# Antibody variants against the B5 domain of a phenylalanine–tRNA ligase

This site poses a problem of mixed charge. An arginine-rich loop lies beside aspartates and a glutamate-rich helix, so a binder side chain that reaches for an opposite charge can easily land near a like one. The target was the B5 domain of the phenylalanine–tRNA ligase beta subunit from Oceanobacillus iheyensis, and the binder was an antibody Fv.

Target sequence: KSTKEVKVPLTQVNQRLGMELTEKDVQSVLNRLKFDFDQDGHTFIVHVPTRRRDITIFEDMLEEIIRIHGYDHLPY

Starting design: VH: EVQLVESGGGLVQPGRSLRLSCTASGFSVSSYIMDWVRQAPGKGLEWVAEIGPEGVVTHTEYAESVKGRFTISRDDSKSIVYLQMNSLRTEDTALYYCTRESTVYDGGKKYYYMDVWGKGTTVTVSS VL: DIQMTQSPSSVSASVGDRVTITCRASQSVESNVNWYQQKPGKAPKLLIYKASTLQSGVPSRFSGSGSGTDFTLTISSLQPEDFASYFCQQARYSPITFGGGTKVEME

Backbone model:
């Protein structure tokens, strides 16, 4: 029930991944994870459940975005 | 040498308070997750509380059995981690260990483990 | 909460024996399972982290394996100093939880 905040700026996501994800793409990942969030411009303020000890910093959220976005876009 | 030494245990009556201290040497407490883990006589290990490394917002988390009664804190300048225990109950009777958690990344995933333990301090809550 | 079911609760063994201890998580904890040794009157000591990685200074007769829900600690040839209690722990999810322990005692 408790959460911790992790800031996820869209520009940094795209810079790090070499991709052009939209806000909708990131929102989809967060909804799949069932993480609540607020937005401050193009920066997501993600409310990560404290139960998830493996997610504490931006780089941890980036790993989740890669994993979930990549899964959704696997070729057939 | 990396070392943790607990103190402040004792015999107290139910409903009273006690503050445990954990003095660290050989490393910076502000750089690690620090925990309290307790062991009731003849029983296994029970995680009690954690305090995250120094940051803008200090992370703390508690076992449900102690939430609202216990508070973990630290004084980085003194290299001490505290456990304030209020409204003590007989089931809080245990040997209380202070621990340090280290982190390793593998394949982009983060793994935690308790690599340093103190010798513990005994808390007995009895009428 | 993640329940860690450890078995057996005790084992009687002789020096030189192979000892295997198992731990089952109620749901996947991936590989964030750690093993600790505790001798009477002493604090726990880390043996293995991340399921299979030996902590520095731990003898190679100790090994760990597993991922997901099923994990094992093996002592390939028991030594006199290995008579102790052993605990598994998952550290992926809060609250951190430990197995109930296994006491390895002299036969």
């Amino acid at each position: 029930k408790s959460t911790k905040e992790v800031k996820v700026p869209l520009t940094q996501v795209n810079q790090r991944l070499g991709m052009e994800l939209t806000e909708k793409d990131v929102q989809s990942v967060l909804n799949r994870l069932k993480f609540d969030f607020d937005q401050d411009g193009h920066t997501f303020i993600v409310h990560v459940p404290t139960r998830r000890r493996d997610i504490t910093i931006f780089e941890d959220m980036l790993e989740e975005i890669i994993r979930i976005h990549g899964y959704d876009h696997l070729p057939y | 040498e990396v070392q943790l030494v607990e103190s402040g245990g004792g015999l107290v009556q139910p409903g009273r308070s006690l503050r445990l201290s954990c003095t660290a040497s050989g490393f910076s407490v502000s750089s690690y997750i620090m925990d309290w883990v307790r062991q009731a006589p003849g029983k296994g290990l029970e995680w009690v509380a954690e305090i995250g490394p120094e940051g803008v917002v200090t992370h703390t988390e508690y076992a449900e059995s102690v939430k609202g009664r216990f508070t973990i804190s630290r004084d980085d300048s003194k290299s001490i981690v505290y456990l304030q225990m209020n409204s003590l109950r007989t089931e809080d009777t245990a040997l209380y260990y202070c621990t340090r958690e280290s982190t390793v990344y593998d394949g982009g995933k983060k793994y935690y483990y308790m690599d340093v333990w103190g010798k513990g301090t005994t808390v007995t809550v009895s009428s | 909460d993640i329940q860690m079911t450890q078995s057996p609760s005790s084992v009687s063994a002789s020096v030189g024996d192979r000892v295997t201890i198992t731990c089952r998580a109620s749901q996947s904890v991936e590989s964030n399972v750690n093993w600790y040794q505790q001798k009477p009157g002493k604090a726990p000591k880390l043996l293995i982290y991340k399921a299979s990685t030996l902590q520095s200074g731990v003898p190679s007769r100790f090994s760990g394996s597993g991922s997901g829900t099923d994990f094992t600690l093996t002592i390939s040839s028991l030594q006199p100093e290995d008579f102790a209690s052993y605990f598994c722990q998952q550290a992926r999810y809060s609250p951190i939880t430990f197995g109930g322990g296994t006491k390895v005692e002299m036969e």

Residues are numbered sequentially along each chain, without an antibody numbering scheme. All structures and effects came from computational prediction, and none was measured. Each mutant was made from the current lead and compared with it, beginning with the starting design.

## 1. Light I96T

Light I96T ranked far worse than the starting design. The isoleucine, in CDR-L3, had rested against target R53, and the mutant could not be placed reliably on the target. Threonine is smaller and more polar, so it probably gave the arginine less nonpolar support.

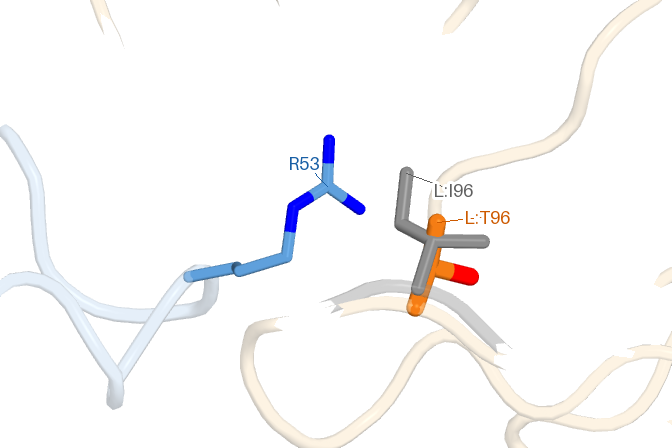
Light I96T is overlaid on the earlier pose near target R53, with the old side chain gray, the new one orange and the target residue blue. In every panel, a dashed line is a polar contact in that particular model; the description keeps to bonds found in a majority of the models.

## 2. Heavy K110R

Predicted binding was weaker with heavy K110R. The CDR-H3 lysine had formed a hydrogen bond to target T56 and a salt bridge to target D60, whereas the mutant's binding mode was uncertain. Since the charge was preserved, the broader guanidinium group may have fitted less well than lysine's compact tip.

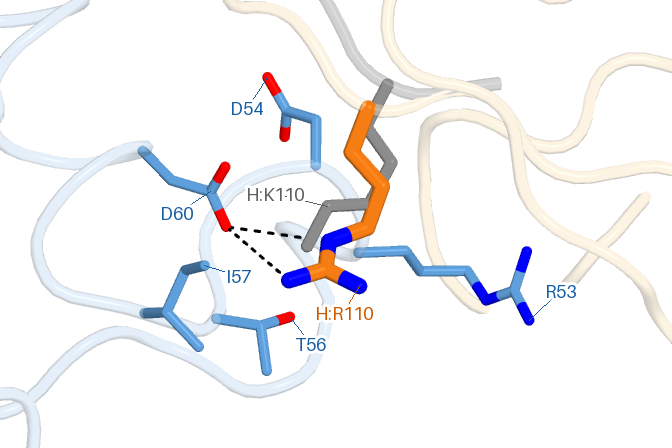
Heavy K110R is shown with target R53, D54, T56, I57 and D60.

## 3. Heavy Y105L / light S94Q

The pair heavy Y105L / light S94Q was predicted to be very damaging. Heavy Y105 had only grazed target I57 and D60. Light S94 had lain against target R51 and R53, with a main-chain hydrogen bond to the R51 backbone. No dependable complex emerged. Glutamine may have crowded this close approach, but the two mutations were not separated.

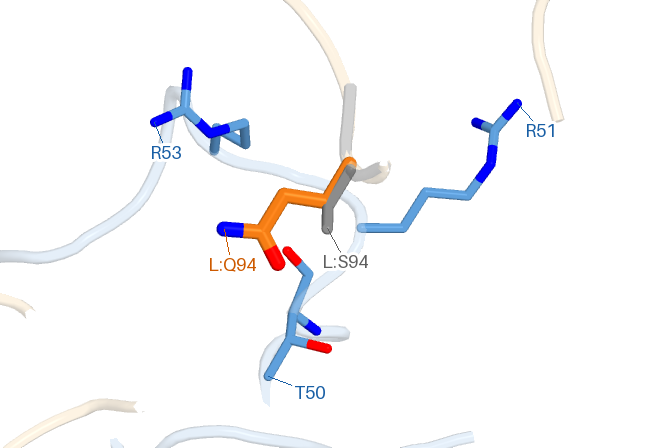
Light S94Q is overlaid on the earlier pose beside target T50, R51 and R53.

## 4. Heavy Y112L

Heavy Y112L ranked better and became the current lead. The CDR-H3 tyrosine had contacted target R53 and hydrogen-bonded to its backbone, while leucine kept the contact without the bond. Elsewhere, heavy K110 settled against target D54, and light E30 came near that same acid. The smaller side chain may have let the loop seat more comfortably, outweighing the lost bond.

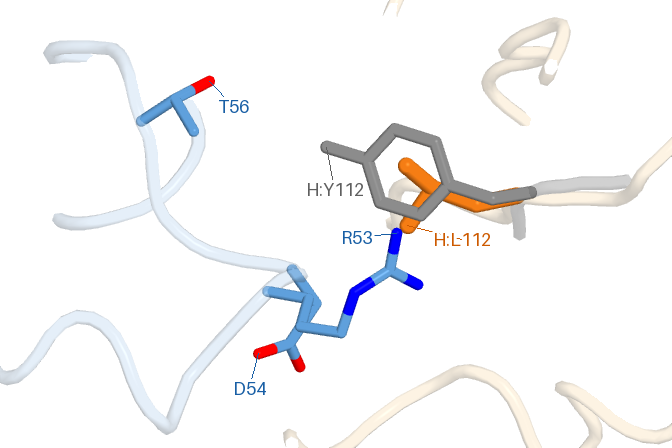
Heavy Y112L appears with target R53, D54 and T56.

## 5. Light A91E

Computed binding went down sharply with light A91E. The CDR-L3 alanine had hydrogen-bonded to target R53 through its own backbone, and the mutant had no trustworthy pose. An acid beside an arginine can look attractive, but there may have been too little room, or too much negative charge with heavy E50 and E101 already engaging that arginine.

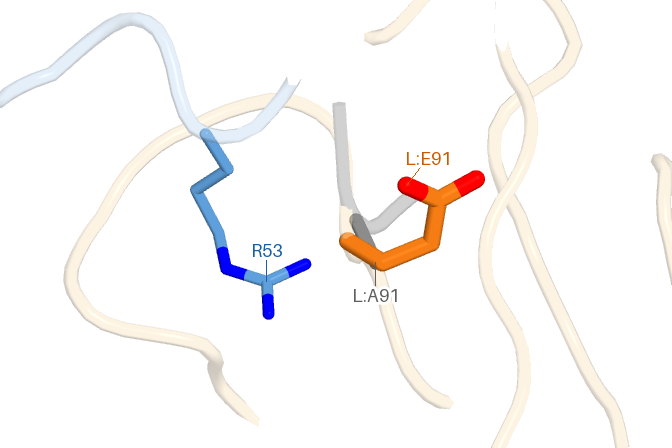
Light A91E is shown beside target R53.

## 6. Heavy Y105W/L112F

Heavy Y105W/L112F was a poorer predicted binder than the current lead. Heavy position 105 traded a hydrogen bond to target D60 for packing against target E63. Heavy F112 touched target D54 as well as R53. Light Q27 gained a hydrogen bond to target R51, but light R92 lost its main-chain bond to target R53. The lost bonds may have mattered more than the added contacts, though neither mutation could be blamed alone.

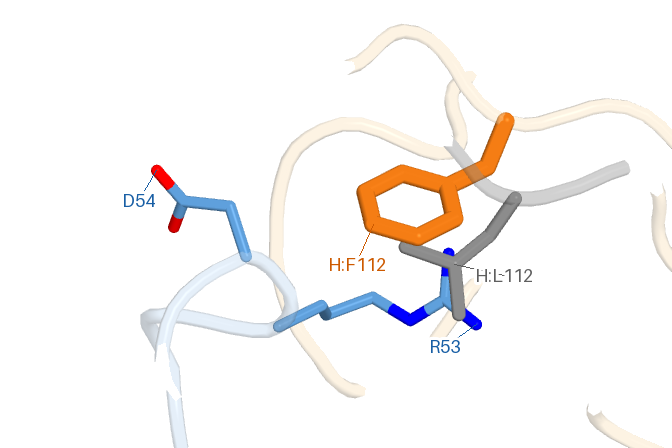
Heavy L112F is drawn with target R53 and D54.

## 7. Heavy E50S

Heavy E50S was predicted to be tolerated, ranking about level with the current lead, and was not carried forward. The CDR-H2 glutamate had formed a salt bridge with target R53, while serine made no lasting target contact. That bridge appeared dispensable, perhaps because heavy E101 also paired with the arginine.

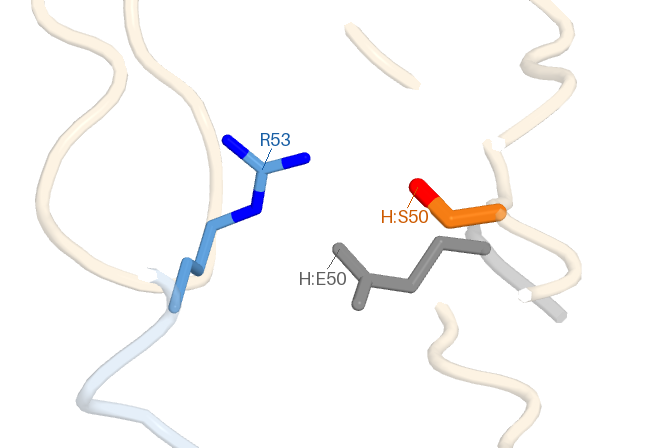
Heavy E50S is shown near target R53.

## 8. Light R92L/Y93E

With light R92L/Y93E, predicted binding was much weaker. Light R92 had bonded backbone to backbone with target R53 and formed a salt bridge with target D54, despite lying near target R52 and R67. Light Y93 had leaned on target R51 and R52. The mutant's placement was unreliable, and losing the salt bridge, the ring or both could have been responsible.

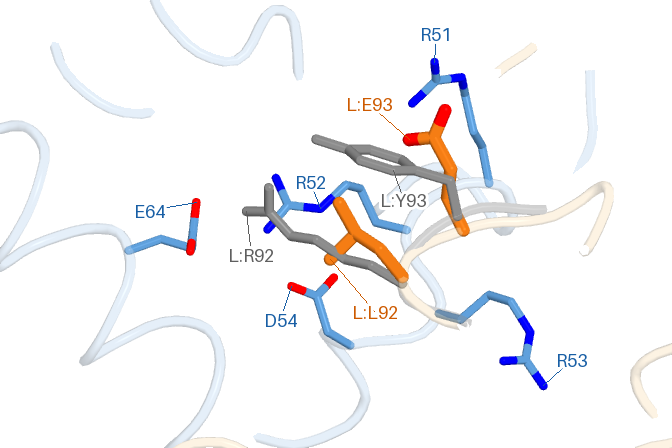
Light R92L/Y93E is overlaid on the earlier pose with target R51, R52, R53, D54 and E64.

## 9. Light E30R

Computed binding went up with light E30R, which joined the current lead. The CDR-L1 glutamate had sat near the like charge of target D54. Arginine instead formed salt bridges with target D54 and E64, and these apparently outweighed its closeness to target R52 and R67. Heavy K109 also paired with target E63 and was no longer near target R67, while light Q27 gained a hydrogen bond to target R51.

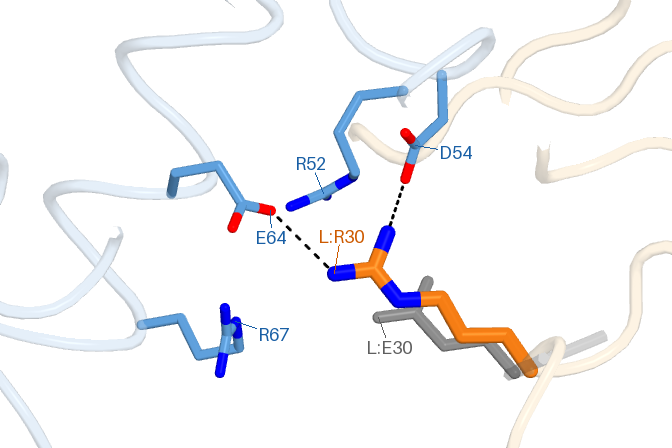
Light E30R appears among target R52, D54, E64 and R67.

## 10. Heavy E50I

Heavy E50I ranked far worse. The salt bridge to target R53 gave way to a glancing contact. Serine had removed the same bridge at no evident cost in an earlier lead, so its loss was an unlikely explanation by itself. More plausibly, a branched, nonpolar side chain was a poor fit beside the charged end of the arginine.

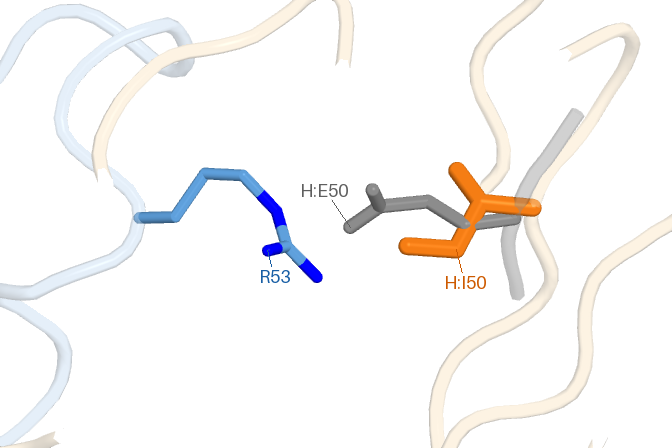
Heavy E50I is drawn next to target R53.

## 11. Heavy K110R / light Y93R

Combining heavy K110R / light Y93R gave a much poorer predicted binder. The lysine had engaged target D54, T56 and D60, and the tyrosine had lain against target R51 and R52. The new contacts could not be assigned with confidence. Heavy K110R had already been unfavorable alone, and light R93 may have added repulsion from the target arginines, though its share was not isolated.

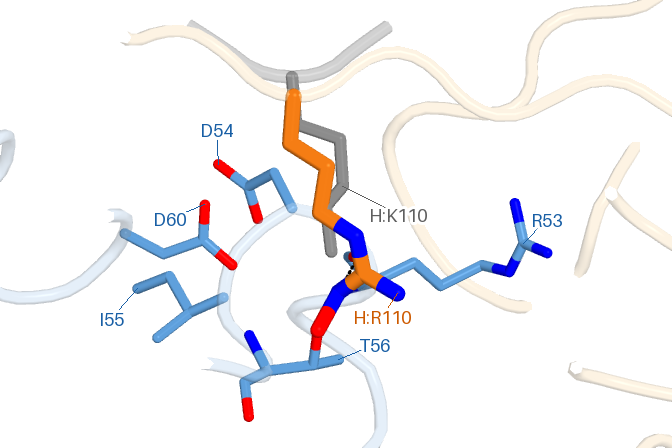
Heavy K110R is shown with target R53, D54, I55, T56 and D60.

## 12. Light Y93D

Light Y93D was predicted to be severely damaging. Where tyrosine had packed against target R51 and R52, aspartate only brushed them and R53. Light R92 shifted its packing from target D54 to R52, and light Q27 lost its hydrogen bond to target R51. These arginines seemed to favor a broad ring over a short side chain of opposite charge.

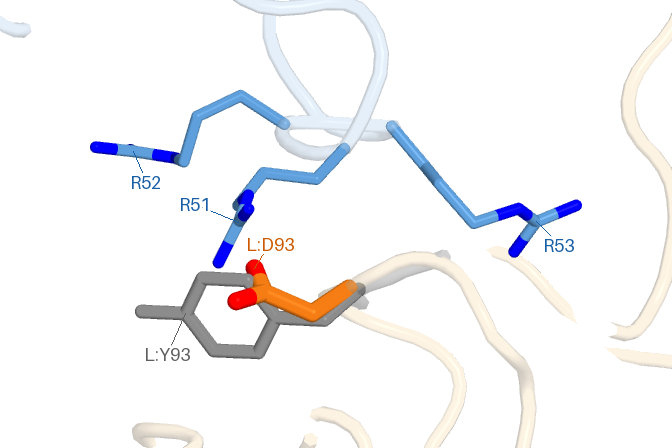
Light Y93D appears beside target R51, R52 and R53.

## 13. Heavy G108F / light Y93F

Predicted binding was stronger with heavy G108F / light Y93F, and both mutations entered the current lead. The CDR-H3 glycine had scarcely reached target E63, whereas phenylalanine lay across E59, L62, E63 and I66 of the target helix. Light F93 kept the contacts with target R51 and R52. Heavy K110 gained packing with target D60, as did light R30 with target R67, while the bond from light Q27 to target R51 disappeared. The added helix coverage was a plausible cause, but neither mutation was tested alone.

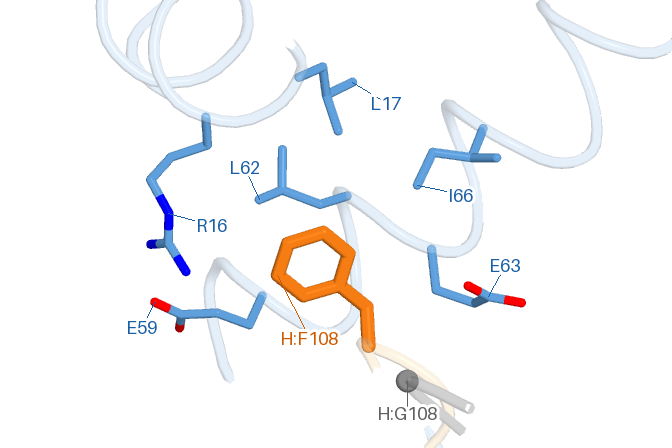
Heavy G108F is shown with target R16, L17, E59, L62, E63 and I66.

## 14. Light R30S

Light R30S ranked worse than the current lead. Serine had no persistent target contact, giving up the salt bridges to target D54 and E64 and the packing against target R67. The bridge from heavy K109 to target E63 also vanished. This suggested that arginine contributed something of its own, beyond removing the original glutamate's repulsion.

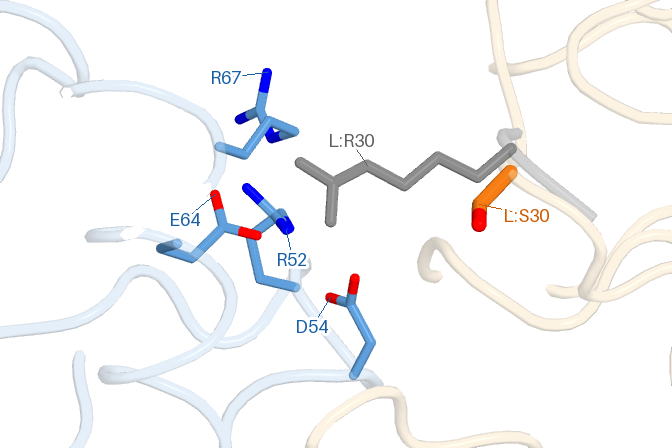
Light R30S is drawn with target R52, D54, E64 and R67.

## 15. Light R92W

Computed binding fell steeply with light R92W. Tryptophan preserved the main-chain bond to target R53 and lay against target R52 and D54, but offered D54 a hydrogen bond in place of a salt bridge. Light R30 lost its bridge to that aspartate too. Aromatic packing apparently could not replace positive charge here.

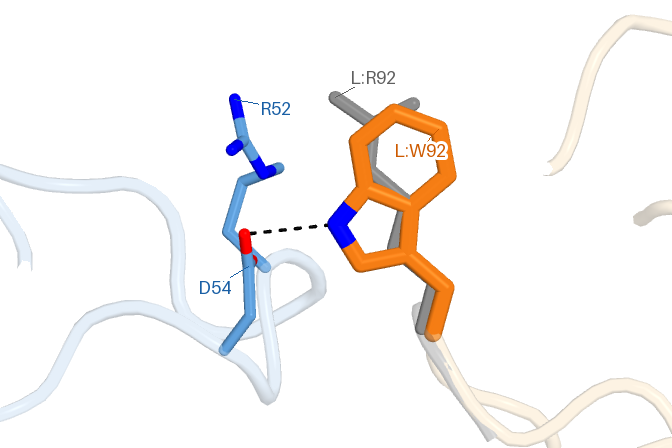
Light R92W appears beside target R52 and D54.

## The final design

The best design was mutant 13, carrying heavy G108F/Y112L and light E30R/Y93F. It ranked far better than the start, and its interface was predicted with confidence.

Final sequence: VH: EVQLVESGGGLVQPGRSLRLSCTASGFSVSSYIMDWVRQAPGKGLEWVAEIGPEGVVTHTEYAESVKGRFTISRDDSKSIVYLQMNSLRTEDTALYYCTRESTVYDGFKKYLYMDVWGKGTTVTVSS VL: DIQMTQSPSSVSASVGDRVTITCRASQSVRSNVNWYQQKPGKAPKLLIYKASTLQSGVPSRFSGSGSGTDFTLTISSLQPEDFASYFCQQARFSPITFGGGTKVEME

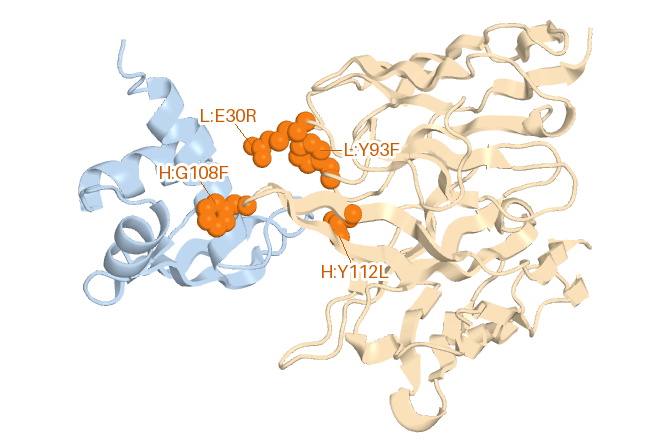
The whole final complex is shown with the target pale blue, the binder pale orange and the side chains that differ from the start as orange spheres.

## What the target wants from a binder

The predictions favored a close fit around target R53, with nonpolar support from light I96 and heavy L112 and an acidic partner in heavy E101. Light A91, R92 and S94 held the target loop through backbone hydrogen bonds, and small side chains looked safest at light 91 and 94. Light 93 did best with an aromatic ring against target R51 and R52. Heavy 50 accepted glutamate or serine, but not isoleucine.

The target's acids favored positive partners: light R30 and R92 around D54, and lysine in preference to arginine at heavy 110 near D60. Phenylalanine at heavy 108 covered the target helix, although its benefit was seen only together with light Y93F.

The predictions argued against placing acids in CDR-L3 simply because target arginines were near, against a smaller polar residue at light 96, and against trading the charge at light 92 for hydrophobic bulk.